Designing a nanobody against a putative pterin-4-alpha-carbinolamine dehydratase

The surface covered by the binder consisted mainly of one face of a helix, a nearby strand and the adjoining loops. It belonged to a putative pterin-4-alpha-carbinolamine dehydratase and offered a mixture of hydrophobic, polar and acidic side chains.

Target sequence: MSLADNKCIPCRGGVPPLTESQAMNLLGQLDSSWELTNSATHLQRSYLFKNFVHAMDFANKLADVAEEEGHHPELHIGWGKCTVDLWTHKINGLTESDFFLAAKSDRVLEIVRSATEGIQP

Starting nanobody (VHH): QVQLQESGGGLVQAGGSLRLSCAASGYTDLIYRRAWYRQAPGKEREFVAAILKYGITDYADSVKGRFTISRDNAKNTVYLQMNSLKPEDTAVYYCAAFVLRDGRYKIYWGQGTQVTVSS

Here is the predicted structure of the unmutated complex.
Amino acid sequence: MSLADNKCIPCRGGVPPLTESQAMNLLGQLDSSWELTNSATHLQRSYLFKNFVHAMDFANKLADVAEEEGHHPELHIGWGKCTVDLWTHKINGLTESDFFLAAKSDRVLEIVRSATEGIQP
Amino acid sequence: QVQLQESGGGLVQAGGSLRLSCAASGYTDLIYRRAWYRQAPGKEREFVAAILKYGITDYADSVKGRFTISRDNAKNTVYLQMNSLKPEDTAVYYCAAFVLRDGRYKIYWGQGTQVTVSS
Repeated sequence: MSLADNKCIPCRGGVPPLTESQAMNLLGQLDSSWELTNSATHLQRSYLFKNFVHAMDFANKLADVAEEEGHHPELHIGWGKCTVDLWTHKINGLTESDFFLAAKSDRVLEIVRSATEGIQP
Repeated sequence: QVQLQESGGGLVQAGGSLRLSCAASGYTDLIYRRAWYRQAPGKEREFVAAILKYGITDYADSVKGRFTISRDNAKNTVYLQMNSLKPEDTAVYYCAAFVLRDGRYKIYWGQGTQVTVSS
């Protein structure tokens, strides 16, 4: 069962963050472009695109997924780039839902790239 | 940058043993953690075992008691001793090195070695 197949569970507070070891174990199940940042309290990937419009398309599709799951990233969008930053705000750390959304974000990338195959960069 | 090279995979009958090796080179002083992952056909990569810089080990429940991770610091090499192998252990085994730099944890991967356990 893929990480992306799991439903994000809303955090109500009081749930402890993943330990550093638990987060590292899960990091190894994601695409190698994902990193733990902020002393292993954040999960981050930068996605690259040919232009701003493609970066925005990715971001909008990811937003639809985040709304459906009830779990939301912070996004930094520039020309040809979208950086996805994930953590669980209520606990200032990582939960399994952050890793589930990261994997779903990678599936969104596959959708966007399939739609643009055959177009010269 | 860290380069990893696995060896020791192969074909073995159920109940048998194999020992995998992973040699690290490059900027190895920054390696915080060494680990093994595996990916079976049609499945996603899963955690198997880890050894931290100071020797603490961790194992997936499915391999506890059968697999042992160990390290030779002089050779910059980690090992995975796999005993009592089962057909469900069939997978490509990847070694991983977790590097901490500037507050960021990044994983470097080897190319993988095939382990096939026949029944």

All structures were computed, and every gain or loss in binding reflected a prediction about the interface, with nothing measured. Each variant was made from the best design so far, the incumbent, and compared with it. Changes were always in the binder, and residues are numbered sequentially along each chain, without an antibody numbering scheme.

1. The first variant changed Y to W at position 32 and R to F at position 33, in CDR1. Both old residues lay against target M24, with Y32 hydrogen bonding to target E20 and R33 to target N25. Owing to these changes, the predicted complex weakened greatly. No reliable binding arrangement emerged. Larger or stiffer side chains may have crowded the helix, but neither change could be blamed separately.

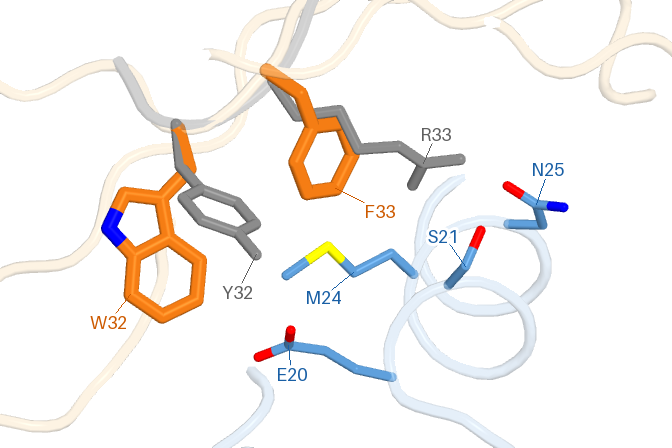
Y to W at 32 and R to F at 33, overlaid on the earlier pose, with old side chains gray, new ones orange and target E20, S21, M24 and N25 blue. Here and below, any dashes link polar atoms that lie close in one sampled model; the discussion ignores those that don't recur across predictions.

2. R to Q at position 33 was paired with D to G at position 102, in CDR3. R33 had touched target M24 and N25, while D102 had no lasting partner. Binding was modelled for the pair, which hurt it. Q33 preserved the arginine's contacts, and the binder even added packing against target E20 and S21, so the contacts did not explain the loss. Glycine might have made the loop too flexible.

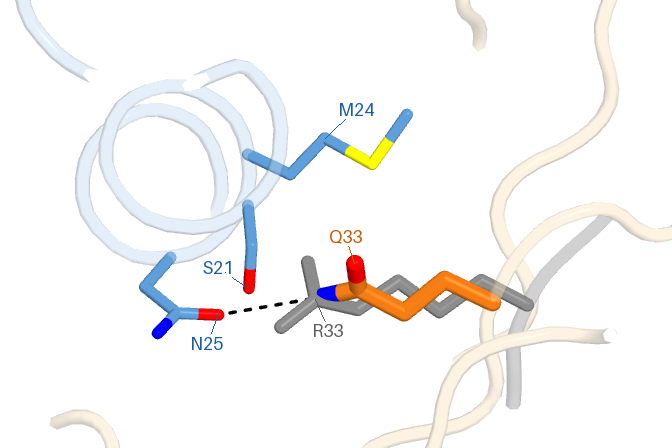
R to Q at position 33, beside target S21, M24 and N25.

3. In CDR3, R became K at position 104 and Y became S at position 105. R104 had formed a salt bridge with target E35, rested on T37 and hydrogen bonded to Q44. Y105 had hydrogen bonded to target E20 and covered M24, L36 and A40. These changes likely disfavored complex formation, according to the prediction. K104 held E35 and T37 but lost Q44, and S105 kept only a backbone hydrogen bond to L36. Losing either arginine's branched tip or tyrosine's ring could have been costly.

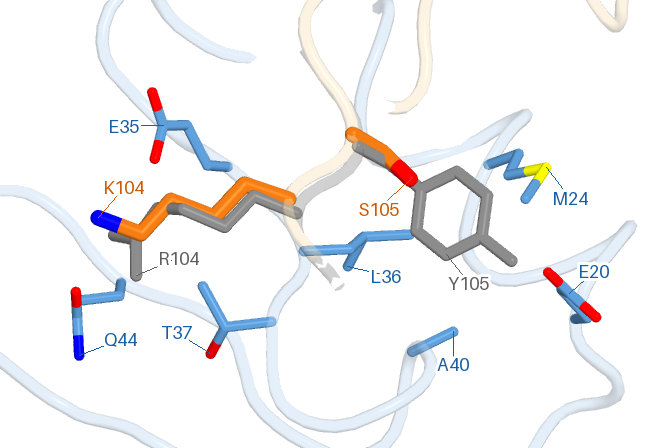
R to K at 104 and Y to S at 105, with target E20, M24, E35, L36 and Q44.

4. K to I at position 53 replaced a CDR2 residue with no regular target contact. The computed outcome was an essentially unchanged complex, and the starting design remained the incumbent. I53 also found no partner. Elsewhere, binder K106 gained a hydrogen bond to the backbone of target S32, while the backbone of binder F47 lost its bond to target Q29.

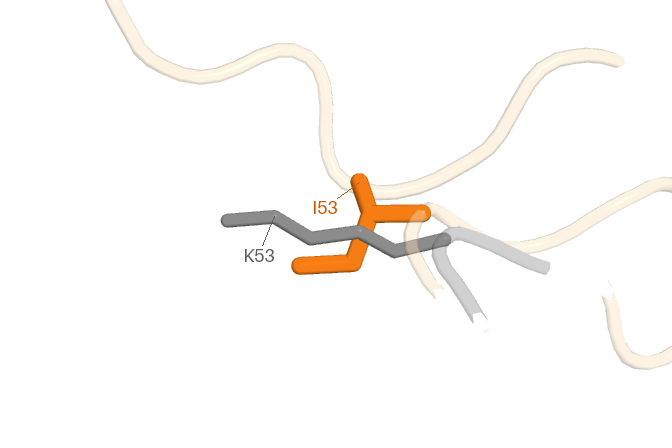
K to I at position 53, with no target residue near enough to draw.

5. R to M at position 104 altered the side chain that met target E35, T37 and Q44. With this change applied, predicted binding was sharply reduced, and the binder could no longer be placed with confidence. Methionine is long and flexible but offers neither a positive charge nor hydrogen bond donors. Because the change came alone, it suggested that arginine's polar tip was an anchor.

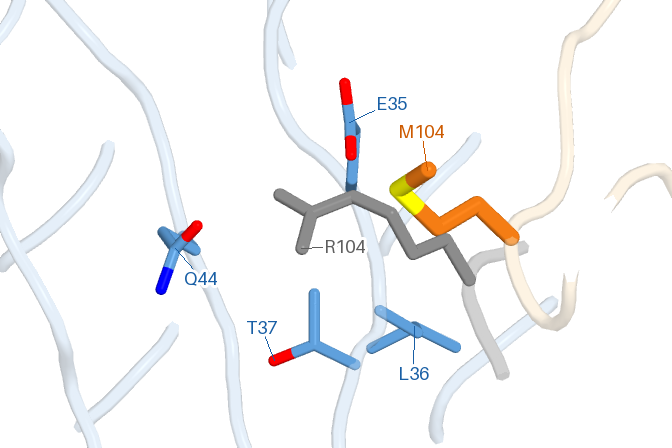
R to M at position 104, near target E35, L36, T37 and Q44.

6. R to N at position 104 came with Y to R at position 105. The old pair had spanned the target from E35 on the strand to E20 and M24 on the helix. As for this variant, it ended up binding far worse in the prediction. Its placement was too uncertain to show new contacts, though asparagine could not have replaced the salt bridge to E35.

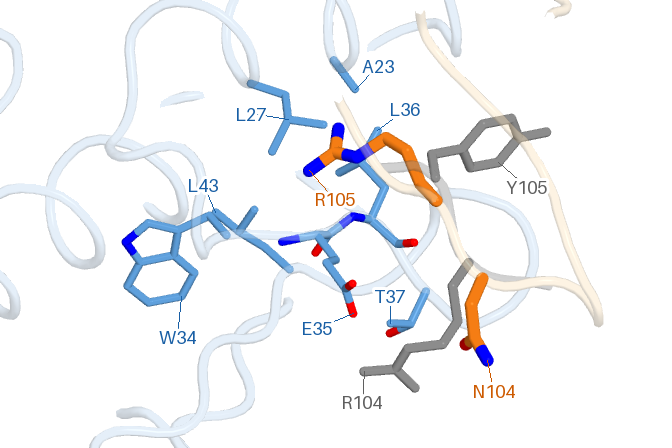
R to N at 104 and Y to R at 105, overlaid on the earlier pose near target L27, E35, L36 and T37.

7. Y became L at position 105, and I became W at position 107, also in CDR3. Y105 had contacted target E20, M24, L36 and A40, and I107 had leaned on target L27. Owing to the pair, the modelled complex weakened severely and had no dependable geometry. Leucine lacks a hydroxyl to offer E20, and tryptophan may have been too large beside L27. Either could have contributed.

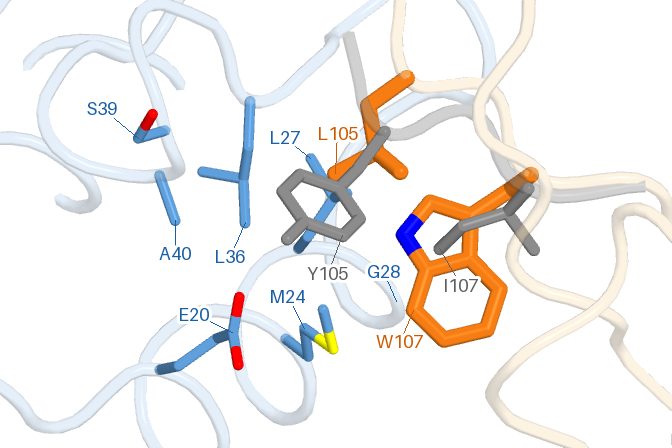
Y to L at 105 and I to W at 107, overlaid on the earlier pose near target E20, M24, L27 and L36.

8. Y to I at position 32 replaced the CDR1 tyrosine that hydrogen bonded to target E20 and lay on M24. Binding was computed for this change, which helped it, and the variant became the incumbent. I32 only grazed M24, but binder Y105 now packed against E20. The smaller residue may have let Y105 settle onto the helix, a fit apparently worth more than the surrendered hydrogen bond.

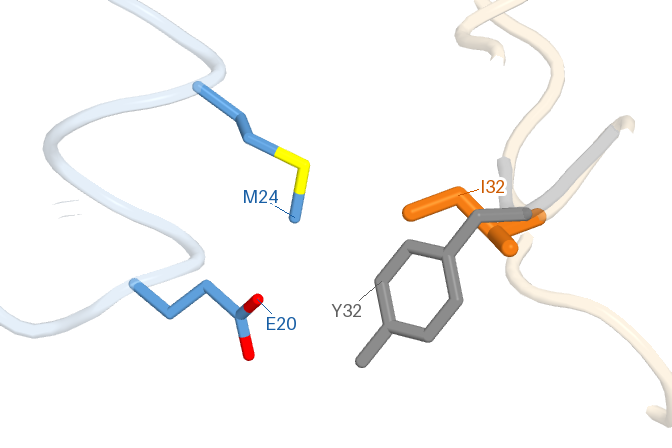
Y to I at position 32, beside target E20 and M24.

9. D to S at position 29 accompanied I to Y at position 32, both in CDR1. D29 had no stable contact, and I32 had brushed target M24. The prediction was that these changes disfavored complex formation. Neither new residue engaged the target steadily, and binder Y105 lost its packing on target E20. This agreed with the previous variant, although an effect of S29 could not be excluded.

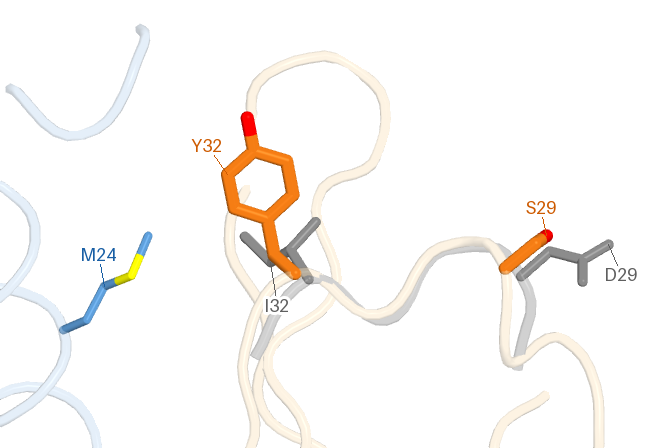
D to S at 29 and I to Y at 32, with target M24.

10. In CDR3, G became F at position 103 and R became Y at position 104. G103 had skimmed target L36 through S39, while R104 held target E35, T37 and Q44. The predicted outcome was a strongly destabilized complex, with no trustworthy placement. Tyrosine removed the positive charge facing E35, and phenylalanine may have obstructed the loop's close approach.

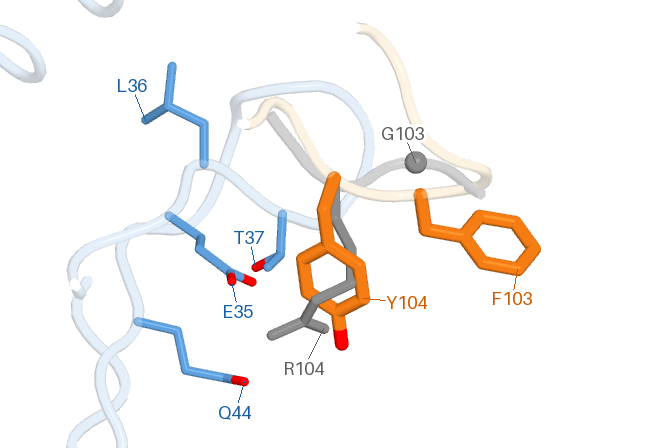
G to F at 103 and R to Y at 104, near target E35, L36, T37 and Q44.

11. Y to D at position 54, in CDR2, was combined with K to R at position 106, in CDR3. Y54 had no persistent contact, and K106 only just reached target S32 and E35. With both applied, predicted binding was enhanced, and they joined I32 in the incumbent. R106 formed a salt bridge with E35, and binder R104 gained packing on the same glutamate. A firmer hold on the strand was a plausible reason, although D54, still without a partner, might have helped indirectly.

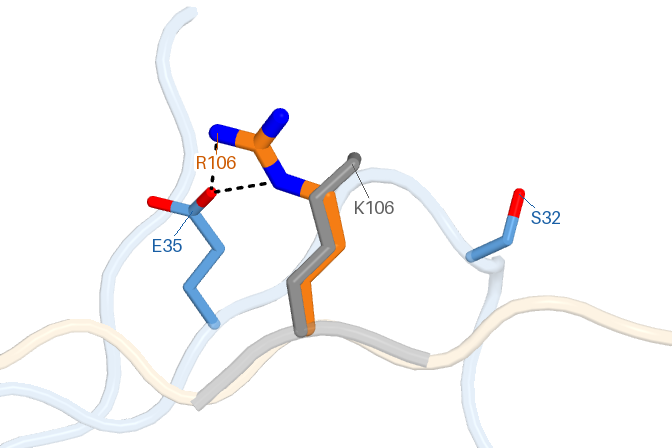
K to R at position 106, beside target S32 and E35.

12. R to M at position 34 replaced a CDR1 residue that made no sustained contact with the target. As for this change, the binder was predicted to bind about as well as before, and the incumbent stayed. M34 was equally unengaged. The same exchange had been very costly at position 104, illustrating how an arginine's value depended on what it faced.

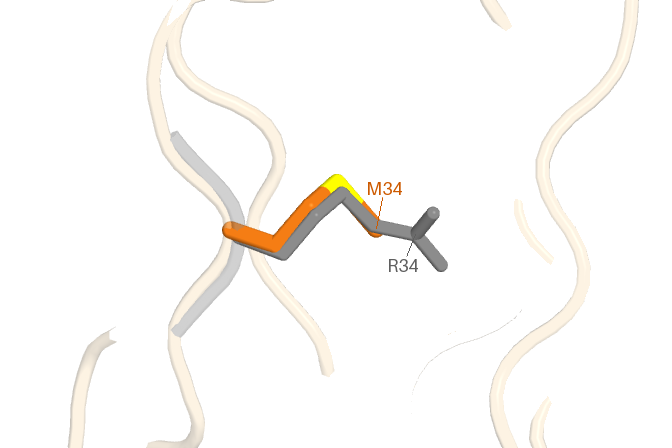
R to M at position 34, with no target residue within drawing range.

13. R to Q at position 33 was now made alone, where arginine lay on target M24 and hydrogen bonded to N25. After this change, the modelled complex held about as before, and R33 was retained. Q33 kept those contacts and added target S21, while binder R104 lost its packing and its bond to target Q44. Gains along the helix may have offset those losses. The result cast some suspicion on G102 in variant 2, though the incumbent had since changed.

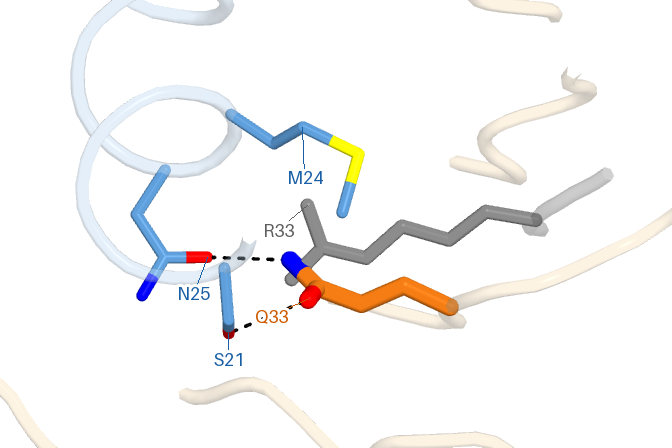
R to Q at position 33, with target S21, M24 and N25.

14. R became Y at position 33, which faced target M24 and N25, and R became V at position 104, which faced target E35, T37 and Q44. Binding was predicted for the combination, which hurt it badly. Y33 maintained the old contacts. V104 still touched E35 and T37 but lacked the salt bridge and the bond to Q44. Together with variant 5, this suggested that a hydrophobic side chain was insufficient at 104, though Y33 may also have cost something.

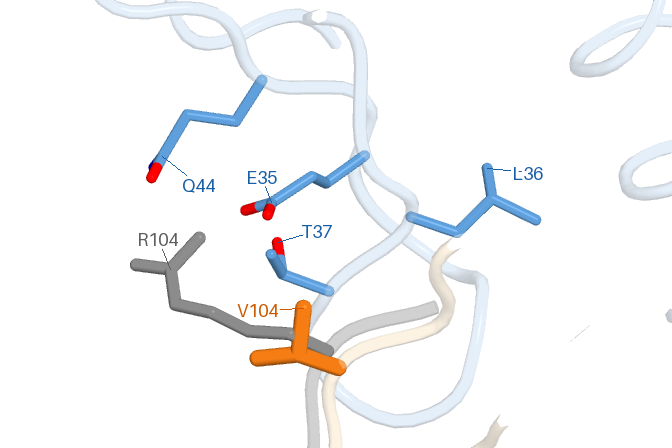
R to V at position 104, near target E35, L36, T37 and Q44.

15. D to E at position 58, in CDR2, came with Y to F at position 105. D58 had hydrogen bonded to target S21 and N25, and Y105 had bonded to target E20 while nestling between helix and strand. In the prediction, these changes strongly disfavored complex formation. E58 kept its partners, and F105 kept most of the packing but lost target S39 and the bond to E20. The missing hydroxyl was a reasonable suspect, although the longer acid at 58 could have introduced strain.

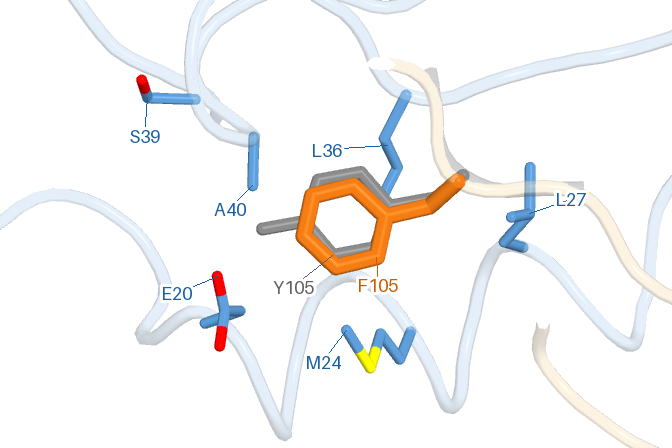
Y to F at position 105, among target E20, M24, L36, S39 and A40.

16. R to N at position 104 and Y to R at position 105 were applied to the current incumbent, whose old residues engaged target E35, T37 and Q44 and the patch around E20 and M24. The computed outcome was a destabilized complex, though the drop was smaller than in variant 6. N104 touched only T37. R105 kept much of tyrosine's packing and formed a salt bridge with E20, which apparently did not make up for the contacts lost.

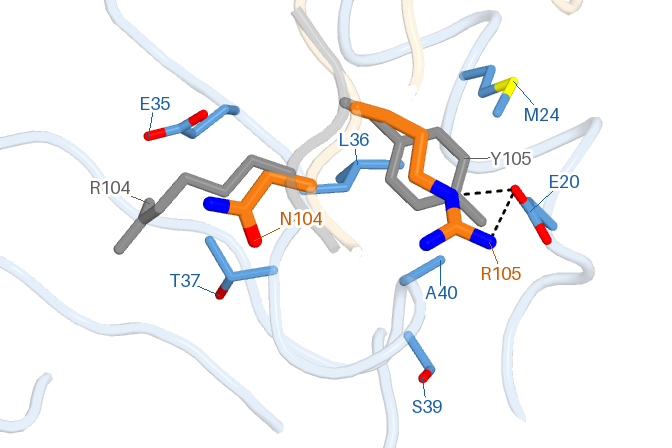
R to N at 104 and Y to R at 105, with target E20, M24, E35, L36 and T37.

17. R became W at position 33, and R became Y at position 106. R33 had contacted target M24 and N25, and R106 had paired with target E35. With these applied, expected binding was greatly reduced. W33 lay on target S21 and M24 without bonding to N25, and Y106 had no steady partner. Binder Y37 also lost its bond to the M24 backbone, and binder R104 lost its packing, suggesting disturbance at both helix and strand.

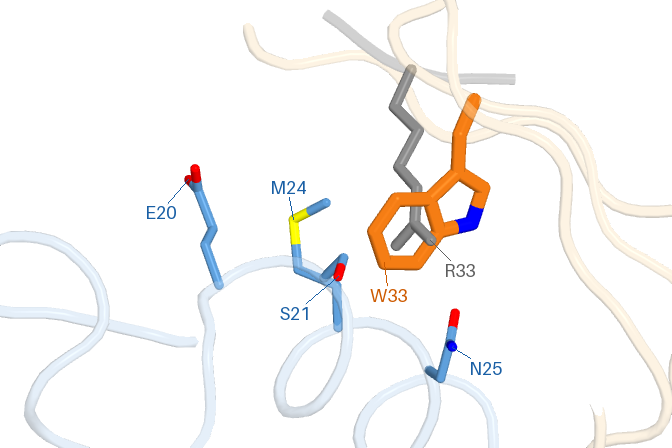
R to W at position 33, beside target E20, S21, M24 and N25.

18. G to A at position 103 accompanied R to K at position 104. G103 had lightly touched target L36 through S39, and R104 had engaged target E35, T37 and Q44. As for this pair, the binder ended up with poorer predicted binding. A103 remained marginal, and K104 kept only T37. As in variant 3, lysine missed Q44, hinting that charge alone could not replace arginine, although lysine was never tested by itself.

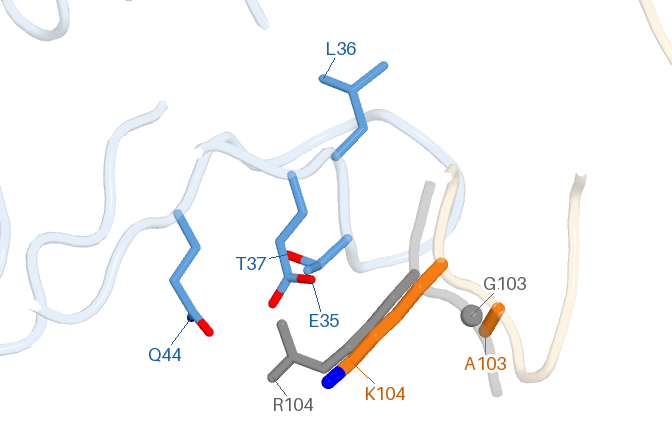
G to A at 103 and R to K at 104, near target E35, L36, T37 and Q44.

19. L became D at position 52, in CDR2, and I became A at position 107. L52 had no consistent contact, while I107 rested on target L27. Owing to these changes, the predicted complex strengthened, and the variant became the incumbent. D52 found no partner and A107 merely brushed target S32, but binder I32, R33 and Y37 gained packing on target M24, S21 and Q29, respectively. Less bulk at 107 may have let the helix sit closer, though the credit could not be divided between the changes.

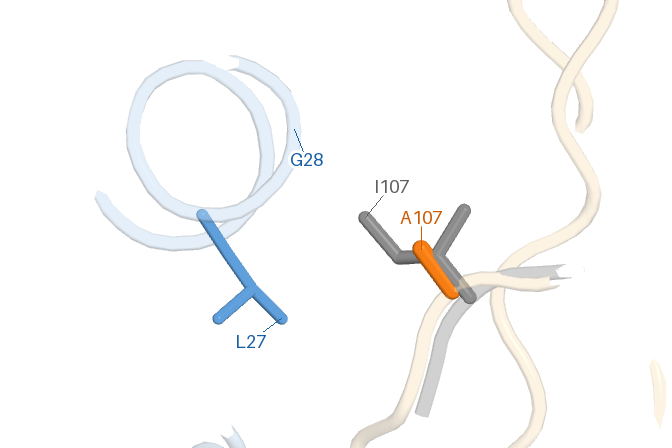
I to A at position 107, beside target L27 and G28.

Variant 19 was the best design overall, with a confidently modelled interface and far better predicted binding than the start. It carried Y to I at position 32, L to D at 52, Y to D at 54, K to R at 106 and I to A at 107.

Final sequence: QVQLQESGGGLVQAGGSLRLSCAASGYTDLIIRRAWYRQAPGKEREFVAAIDKDGITDYADSVKGRFTISRDNAKNTVYLQMNSLKPEDTAVYYCAAFVLRDGRYRAYWGQGTQVTVSS

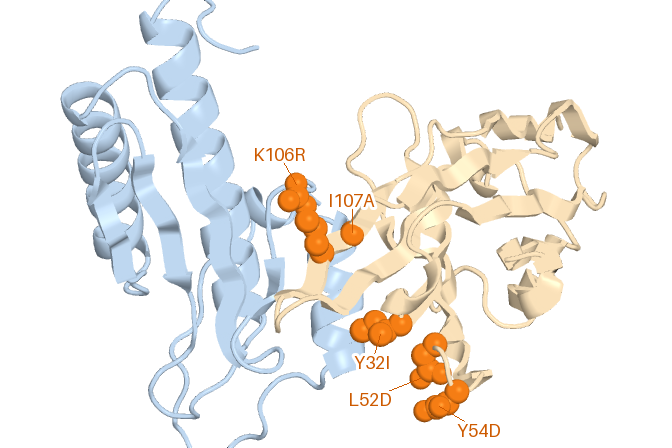
The whole final complex, with the target pale blue, the binder pale orange and side chains that differ from the start as orange spheres.

The predictions favored a binder that held the target's strand and helix together through CDR3. Position 104 called for arginine, whose long, charged side chain reached target E35, T37 and Q44. Position 105 did best with tyrosine, its ring on target M24, L36 and A40, its hydroxyl toward E20 and its backbone bonded to L36, although it was never changed alone. Arginine at 106 added contact with E35, seen as packing in the final design.

Along the helix, the predictions favored isoleucine over tyrosine at 32, and a flexible hydrogen bond donor, arginine or glutamine, at 33 facing target N25. Binder D58 also bonded to N25, and binder F98 covered target M24, L27 and G28. Framework residues Y37, E44, R45, F47 and W109 completed the interface but were never varied. Alanine at 107 and aspartates at 52 and 54 were favored only as parts of paired changes. The clearest thing to avoid was replacing R104. The predictions also went against every combination that removed Y105 or introduced a bulky aromatic residue at 32, 33, 103, 106 or 107.